Biochemist: The target is a RanBP2-type domain-containing protein from the Fusarium solani species complex, possibly just one domain: MPTTVTNIVRDDHTKWRCQHCQKINDMGVTHCTRCNKKRSIGAQAINQENSMIGELQITNTAGDEFWEYGDYIEVIHERYA

The binder is an antibody Fv, starting as: VH: QVQLQESGPGLVKPSETLSLTCTVSGFSIEDYRLHWVRQAPGKGLEWLGVIDFNGDTHYNTPFTSRLTISVDTSKNQFSLKLSSVTAADTAVYYCARNLSFILDHWGQGTLVTVSS VL: EIVLTQSPDFQSVTPKEKVTITCRASQSVSLNLHWYQQKPDQSPKLLIKHARTLLSGIPSRFSGSGSGTDFTLTINSLEAEDAATYYCQQSQTELWTFGQGTKLEIK

What is the site like?

Structural biologist: It spans loops, strands and some helix, from basic Arg17 and Arg34 to hydrophobic Met52 and acidic Glu55. Target residues have no prefix, while H: and L: mark the antibody's heavy and light chains, each numbered sequentially. All structures and binding outcomes here are computed, not measured.

Biochemist: Is the candidate with L:His50Phe, L:Arg52Gln and L:Thr93Pro a stronger binder than the start?

Structural biologist: No, it is predicted to be far weaker, with no reliable pose. Phenylalanine cannot reproduce the hydrogen bond from L:His50 to Gln44, though the other changes may also contribute.

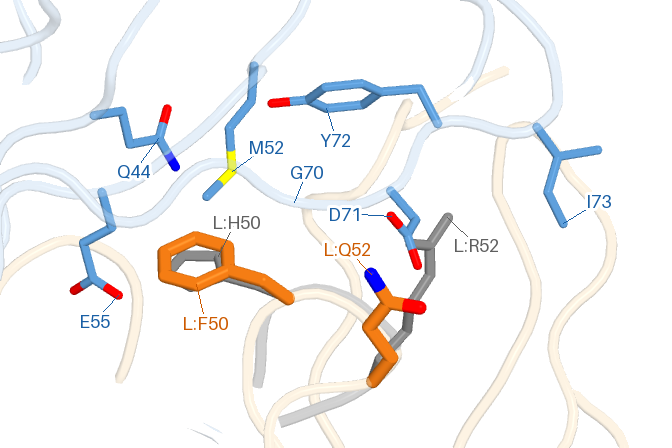
L:His50Phe and L:Arg52Gln near Gln44, Met52 and Asp71, with old side chains gray, new ones orange and target residues blue. Only one of the repeated predictions is pictured each time, with dashes for its possible hydrogen bonds; the discussion ignores those that don't recur across predictions.

Biochemist: What is the impact of H:Asp56Glu, H:Ser100Ala and L:His50Asn?

Structural biologist: Predicted binding strength increases, making this the baseline. H:Glu56 gains a salt bridge to Arg34, probably through its longer reach. L:Asn50 hydrogen-bonds to Glu55 instead of Gln44, H:Ala100 still only grazes the target, and L:Arg52 now pairs with Asp71.

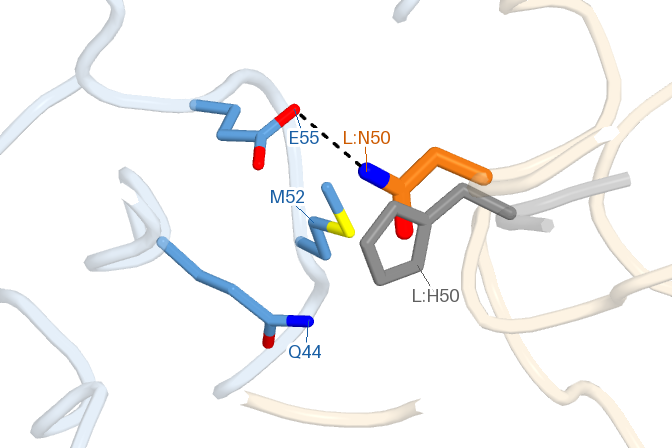
L:His50Asn beside Gln44, Met52 and Glu55.

Biochemist: Would L:Asn32Tyr and L:Lys49His hurt binding?

Structural biologist: Yes, they are predicted to hurt badly, and no convincing complex forms. Tyrosine may be too large where L:Asn32 meets Gln44 and Met52, and mostly neutral histidine is unlikely to keep lysine's salt bridge to Glu55.

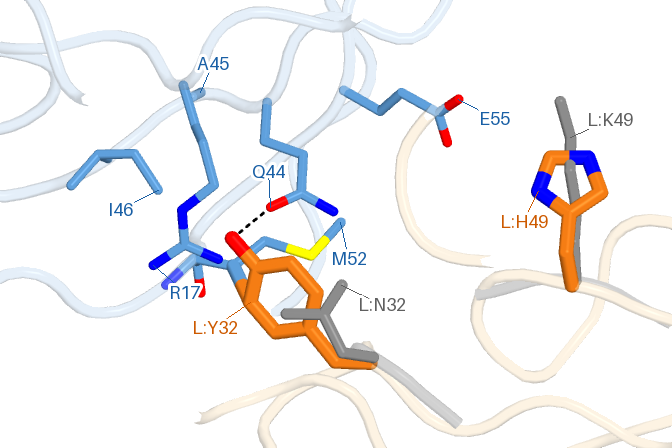
L:Asn32Tyr and L:Lys49His near Gln44, Met52 and Glu55.

Biochemist: Do L:Ser30Phe, L:Gln92Asp and L:Trp96Phe make a stronger binder?

Structural biologist: No, a much weaker one in the prediction, and its placement is uncertain. One possible cost is the hydrogen bond from L:Ser30 to the Met52 backbone, which a phenyl ring cannot make.

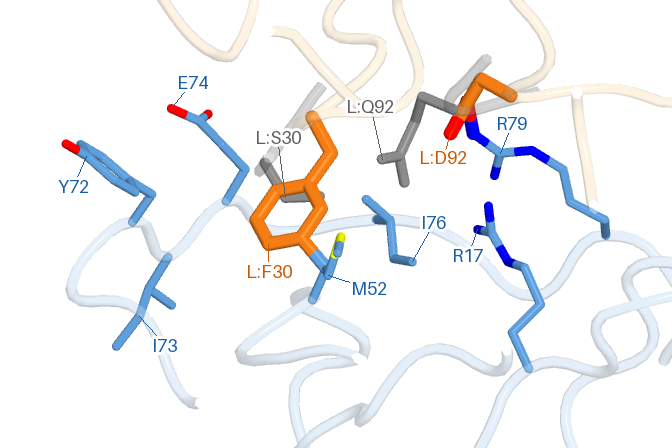
L:Ser30Phe and L:Gln92Asp near Arg17, Met52 and Tyr72.

Biochemist: How do H:Phe53Thr and L:Asn32Glu affect binding?

Structural biologist: Computed strength falls sharply, although L:Glu32 adds a salt bridge to Arg17. H:Phe53 lies against His20, Cys21 and Cys35, whereas threonine only brushes His20, and H:Asp31 loses its backbone hydrogen bond there. Those losses may outweigh the new charge pair.

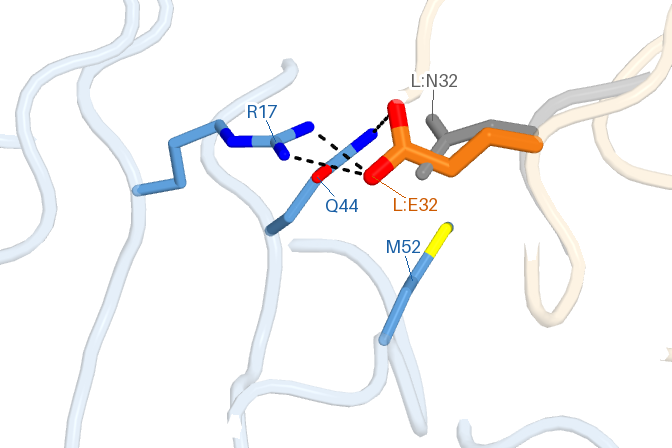
L:Asn32Glu among Arg17, Gln44 and Met52.

Biochemist: Would L:Thr53Lys and L:Trp96Tyr hurt?

Structural biologist: No, they are predicted to help, and both join the baseline. Two previously idle or marginal positions find partners: the long, positive lysine reaches Glu68, and tyrosine hydrogen-bonds to Gln22. L:Arg52 also gains a bond to the Gly70 backbone.

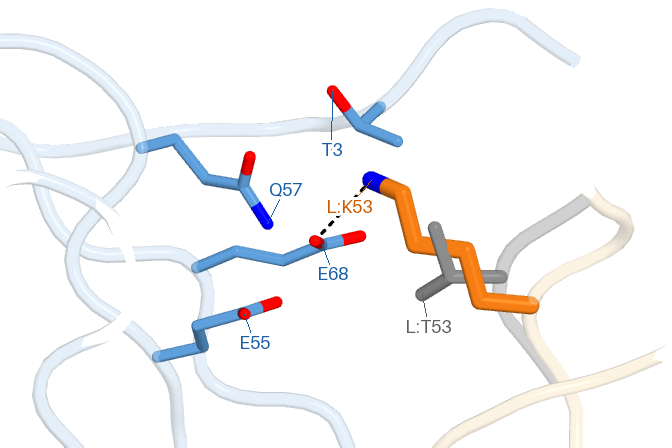
L:Thr53Lys near Glu55, Gln57 and Glu68.

Biochemist: Is the candidate with H:Phe101Gln, L:Leu31Tyr and L:Glu94Thr stronger?

Structural biologist: No, it is modelled as far weaker, without a dependable pose. It removes both the ring resting on Arg17, Gln19, Gln22 and Gln44 and the charge pairing L:Glu94 with Arg34. Either could matter.

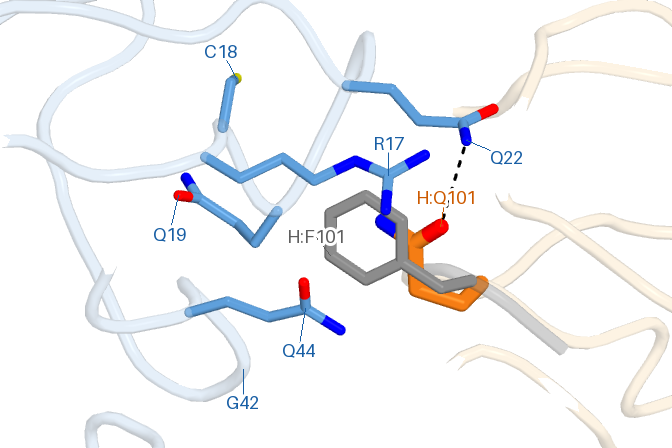
H:Phe101Gln among Arg17, Gln19, Gln22 and Gln44.

Biochemist: What is the effect of H:Arg33Asn, H:Glu56Asp and H:Phe101Trp?

Structural biologist: Predicted strength drops steeply, leaving the arrangement unresolved. Tryptophan may overfill phenylalanine's place, and the shorter aspartate may fail to reach Arg34.

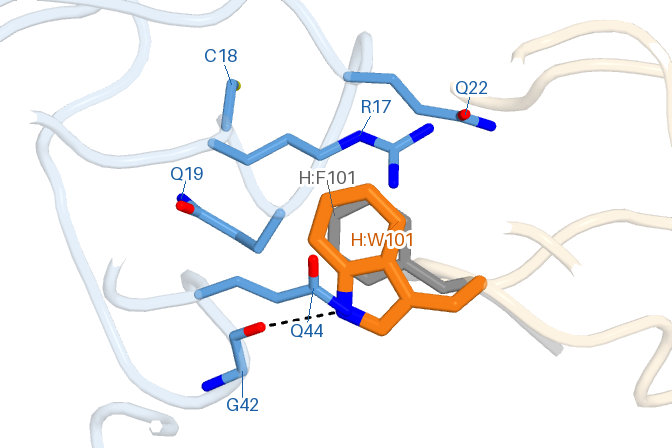
H:Phe101Trp among Arg17, Gln19, Gln22 and Gln44.

Biochemist: Would L:Ser30Thr and L:Ser91Glu harm binding?

Structural biologist: Yes, a large loss is predicted. L:Glu91 adds a salt bridge to Arg17, but L:Thr30 loses serine's packing and hydrogen bond with Met52, perhaps because of its extra methyl. Light-chain contacts with Ile53, Glu55 and Gly70 also go.

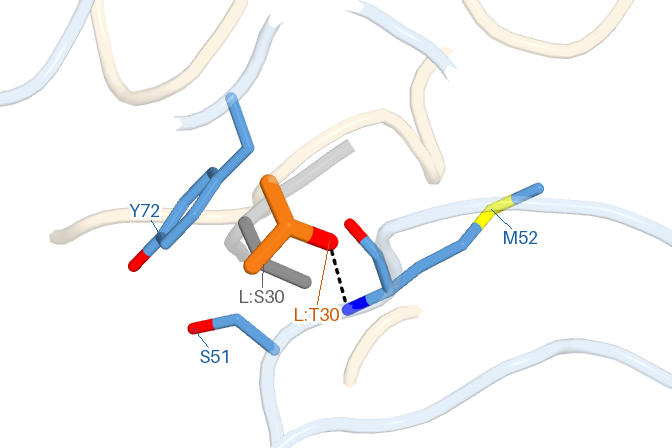
L:Ser30Thr beside Ser51, Met52 and Tyr72.

Biochemist: Do L:Arg52Tyr and L:Lys53Arg strengthen the baseline?

Structural biologist: No, predicted binding is about equivalent, so the baseline stays. L:Arg53 bridges to both Glu55 and Glu68, possibly offsetting the lost bonds from L:Arg52 to Gly70 and Asp71 and from L:Asn50 to Glu55. Tyrosine simply rests on Gly70.

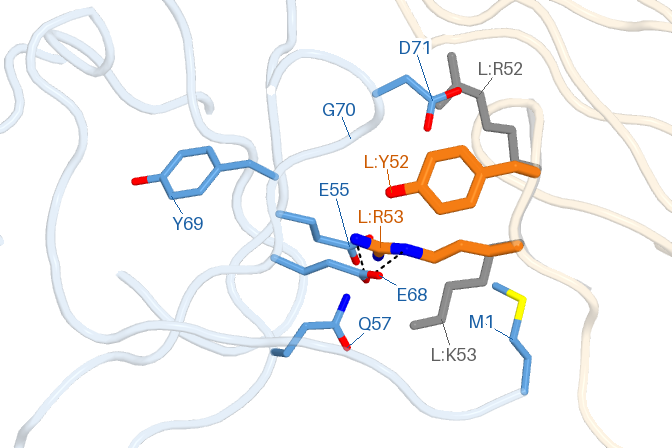
L:Arg52Tyr and L:Lys53Arg near Glu55, Glu68, Gly70 and Asp71.

Biochemist: What impact do H:Phe53Met, H:Ala100Ile and L:Tyr96Arg have?

Structural biologist: Modelled strength decreases greatly. L:Arg96 keeps the Gln22 hydrogen bond but sits near Arg17, suggesting repulsion. Methionine loses the Cys21 contact, and isoleucine trades a backbone bond to Gln22 for packing against Gln19 and Gly42.

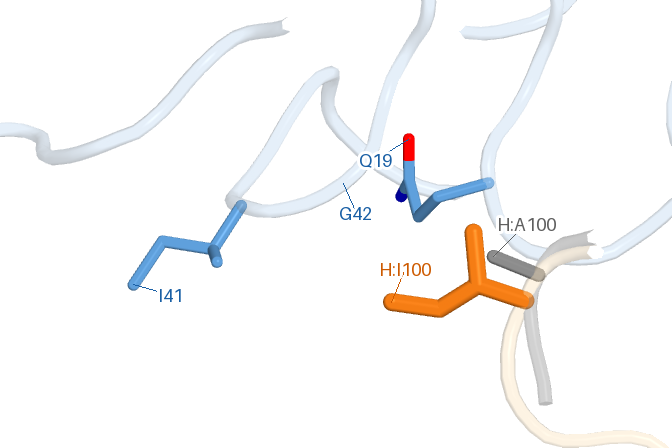
H:Ala100Ile beside Gln19, Ile41 and Gly42.

Biochemist: Would H:Arg33Gly and H:Phe101Asp hurt?

Structural biologist: Yes, severely in the prediction, and no trustworthy pose emerges. Both original side chains lie against Gln22, and glycine and a small acid probably leave that surface poorly covered.

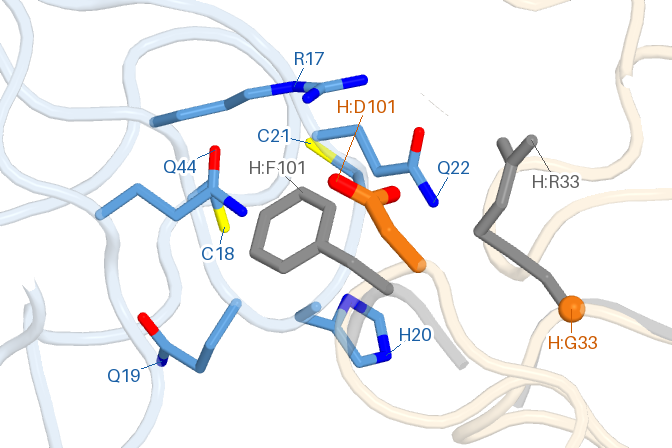
H:Phe101Asp and H:Arg33Gly overlaid on the baseline's pose, near Arg17, His20 and Gln22.

Biochemist: Is the candidate with L:Leu31Glu and L:Glu94Leu stronger?

Structural biologist: No, it is predicted to be weaker. L:Leu31 covers hydrophobic Met52 and Ile53, while glutamate merely skims Met52. L:Leu94 touches Gln22 but cannot pair with Arg34. Both swaps seem to mismatch the local chemistry, and H:Phe53 and L:Ser30 lose packing too.

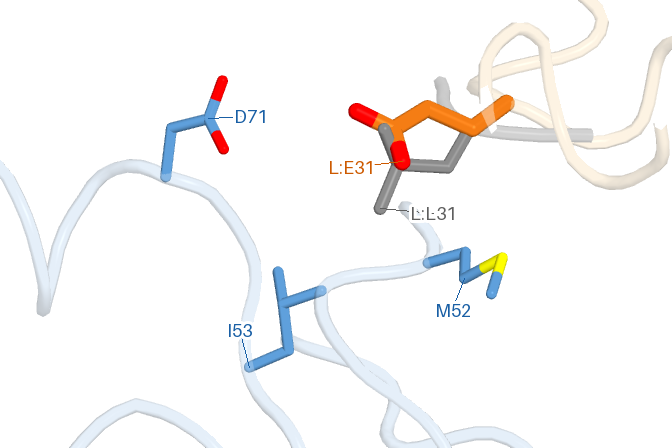
L:Leu31Glu near Met52, Ile53 and Asp71.

Biochemist: How do H:Arg33Gln, H:Phe53Val and L:Asn50His affect binding?

Structural biologist: Predicted strength increases, and all three enter the baseline. H:Gln33 adds His20 packing and a Gln22 hydrogen bond. Valine keeps His20 and exchanges Cys21 for Cys35 and Lys37. The smaller residues may let their neighbours approach, since H:Asp31 now pairs with Lys37 and H:Asn54 bonds to the Arg34 backbone. The restored L:His50 regains Gln44, although light-chain contacts with Ile53, Glu55 and Gly70 are lost.

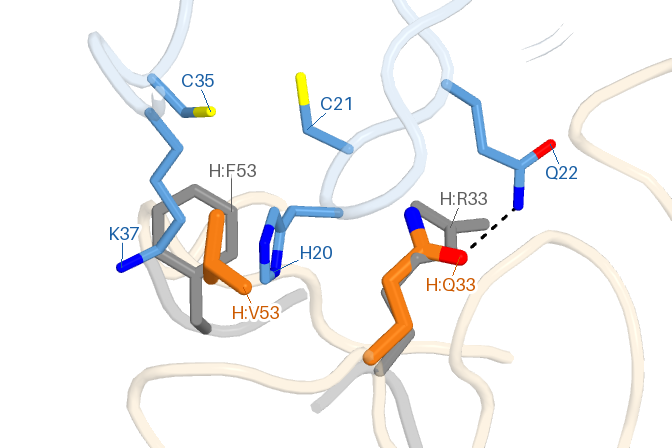
H:Phe53Val and H:Arg33Gln near His20, Gln22, Cys35 and Lys37.

Biochemist: Would L:Ser30Arg, L:Leu31Arg and L:Glu94Asp do harm?

Structural biologist: Yes, binding is expected to suffer greatly, and the model cannot settle on a pose. Two long cations probably suit the Met52 patch poorly, and aspartate may fall short of Arg34.

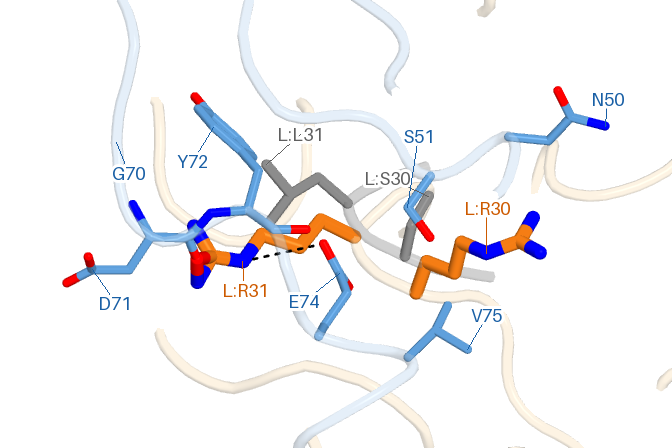
L:Ser30Arg and L:Leu31Arg near Ser51, Asp71 and Glu74.

Biochemist: Do L:Ser30Arg, L:Arg52Lys and L:Ser91Thr give a stronger binder?

Structural biologist: No, it is predicted to be far weaker. L:Arg30 bonds to Ser51 and the Glu49 backbone but leaves Met52, as do L:Leu31 and L:Asn32, which plausibly explains the drop. L:Thr91 keeps its backbone bond to Arg17, and L:Lys52 has no lasting partner.

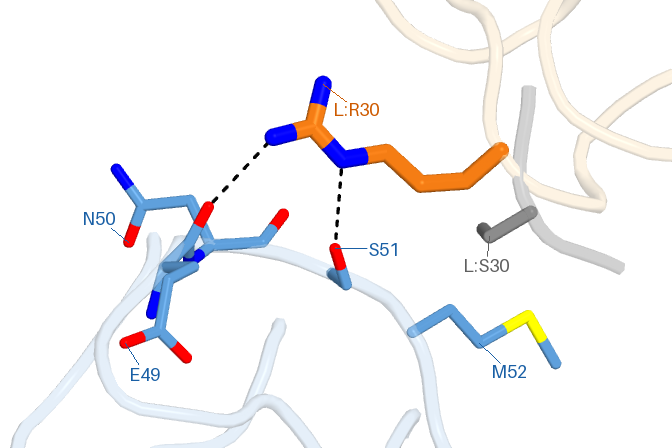
L:Ser30Arg beside Glu49, Asn50, Ser51 and Met52.

Biochemist: Which design is best overall?

Structural biologist: The one carrying H:Arg33Gln, H:Phe53Val, H:Asp56Glu, H:Ser100Ala, L:Thr53Lys and L:Trp96Tyr, predicted to bind far better than the start: VH: QVQLQESGPGLVKPSETLSLTCTVSGFSIEDYQLHWVRQAPGKGLEWLGVIDVNGETHYNTPFTSRLTISVDTSKNQFSLKLSSVTAADTAVYYCARNLAFILDHWGQGTLVTVSS VL: EIVLTQSPDFQSVTPKEKVTITCRASQSVSLNLHWYQQKPDQSPKLLIKHARKLLSGIPSRFSGSGSGTDFTLTINSLEAEDAATYYCQQSQTELYTFGQGTKLEIK

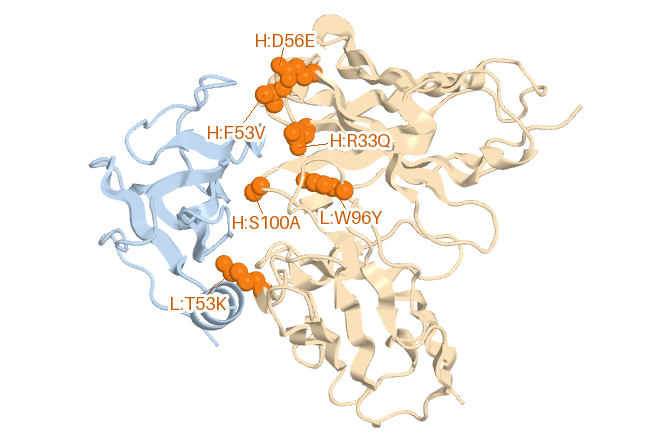
The final complex, with the target pale blue, the binder pale orange and side chains that differ from the start as orange spheres.

Biochemist: So what does this target want from a binder?

Structural biologist: The changes come in groups, so individual roles are inferred. The predictions favor H:Phe101 against Arg17, Gln19, Gln22 and Gln44, and small, polar L:Ser30 with hydrophobic L:Leu31 on Met52. Neutral hydrogen-bonding side chains suit the glutamines: L:Asn32 and L:His50 for Gln44, H:Gln33 and L:Tyr96 for Gln22. Compact, nonpolar H:Val53 suits His20 and Cys35. Long charged residues complete the interface, with H:Glu56 and L:Glu94 at Arg34 and L:Lys53, or perhaps arginine, at Glu68.

The predictions disfavor replacing H:Phe101, enlarging L:Ser30, putting charge in place of L:Leu31, bringing a cation near Arg17, and gaining a salt bridge at the expense of existing packing.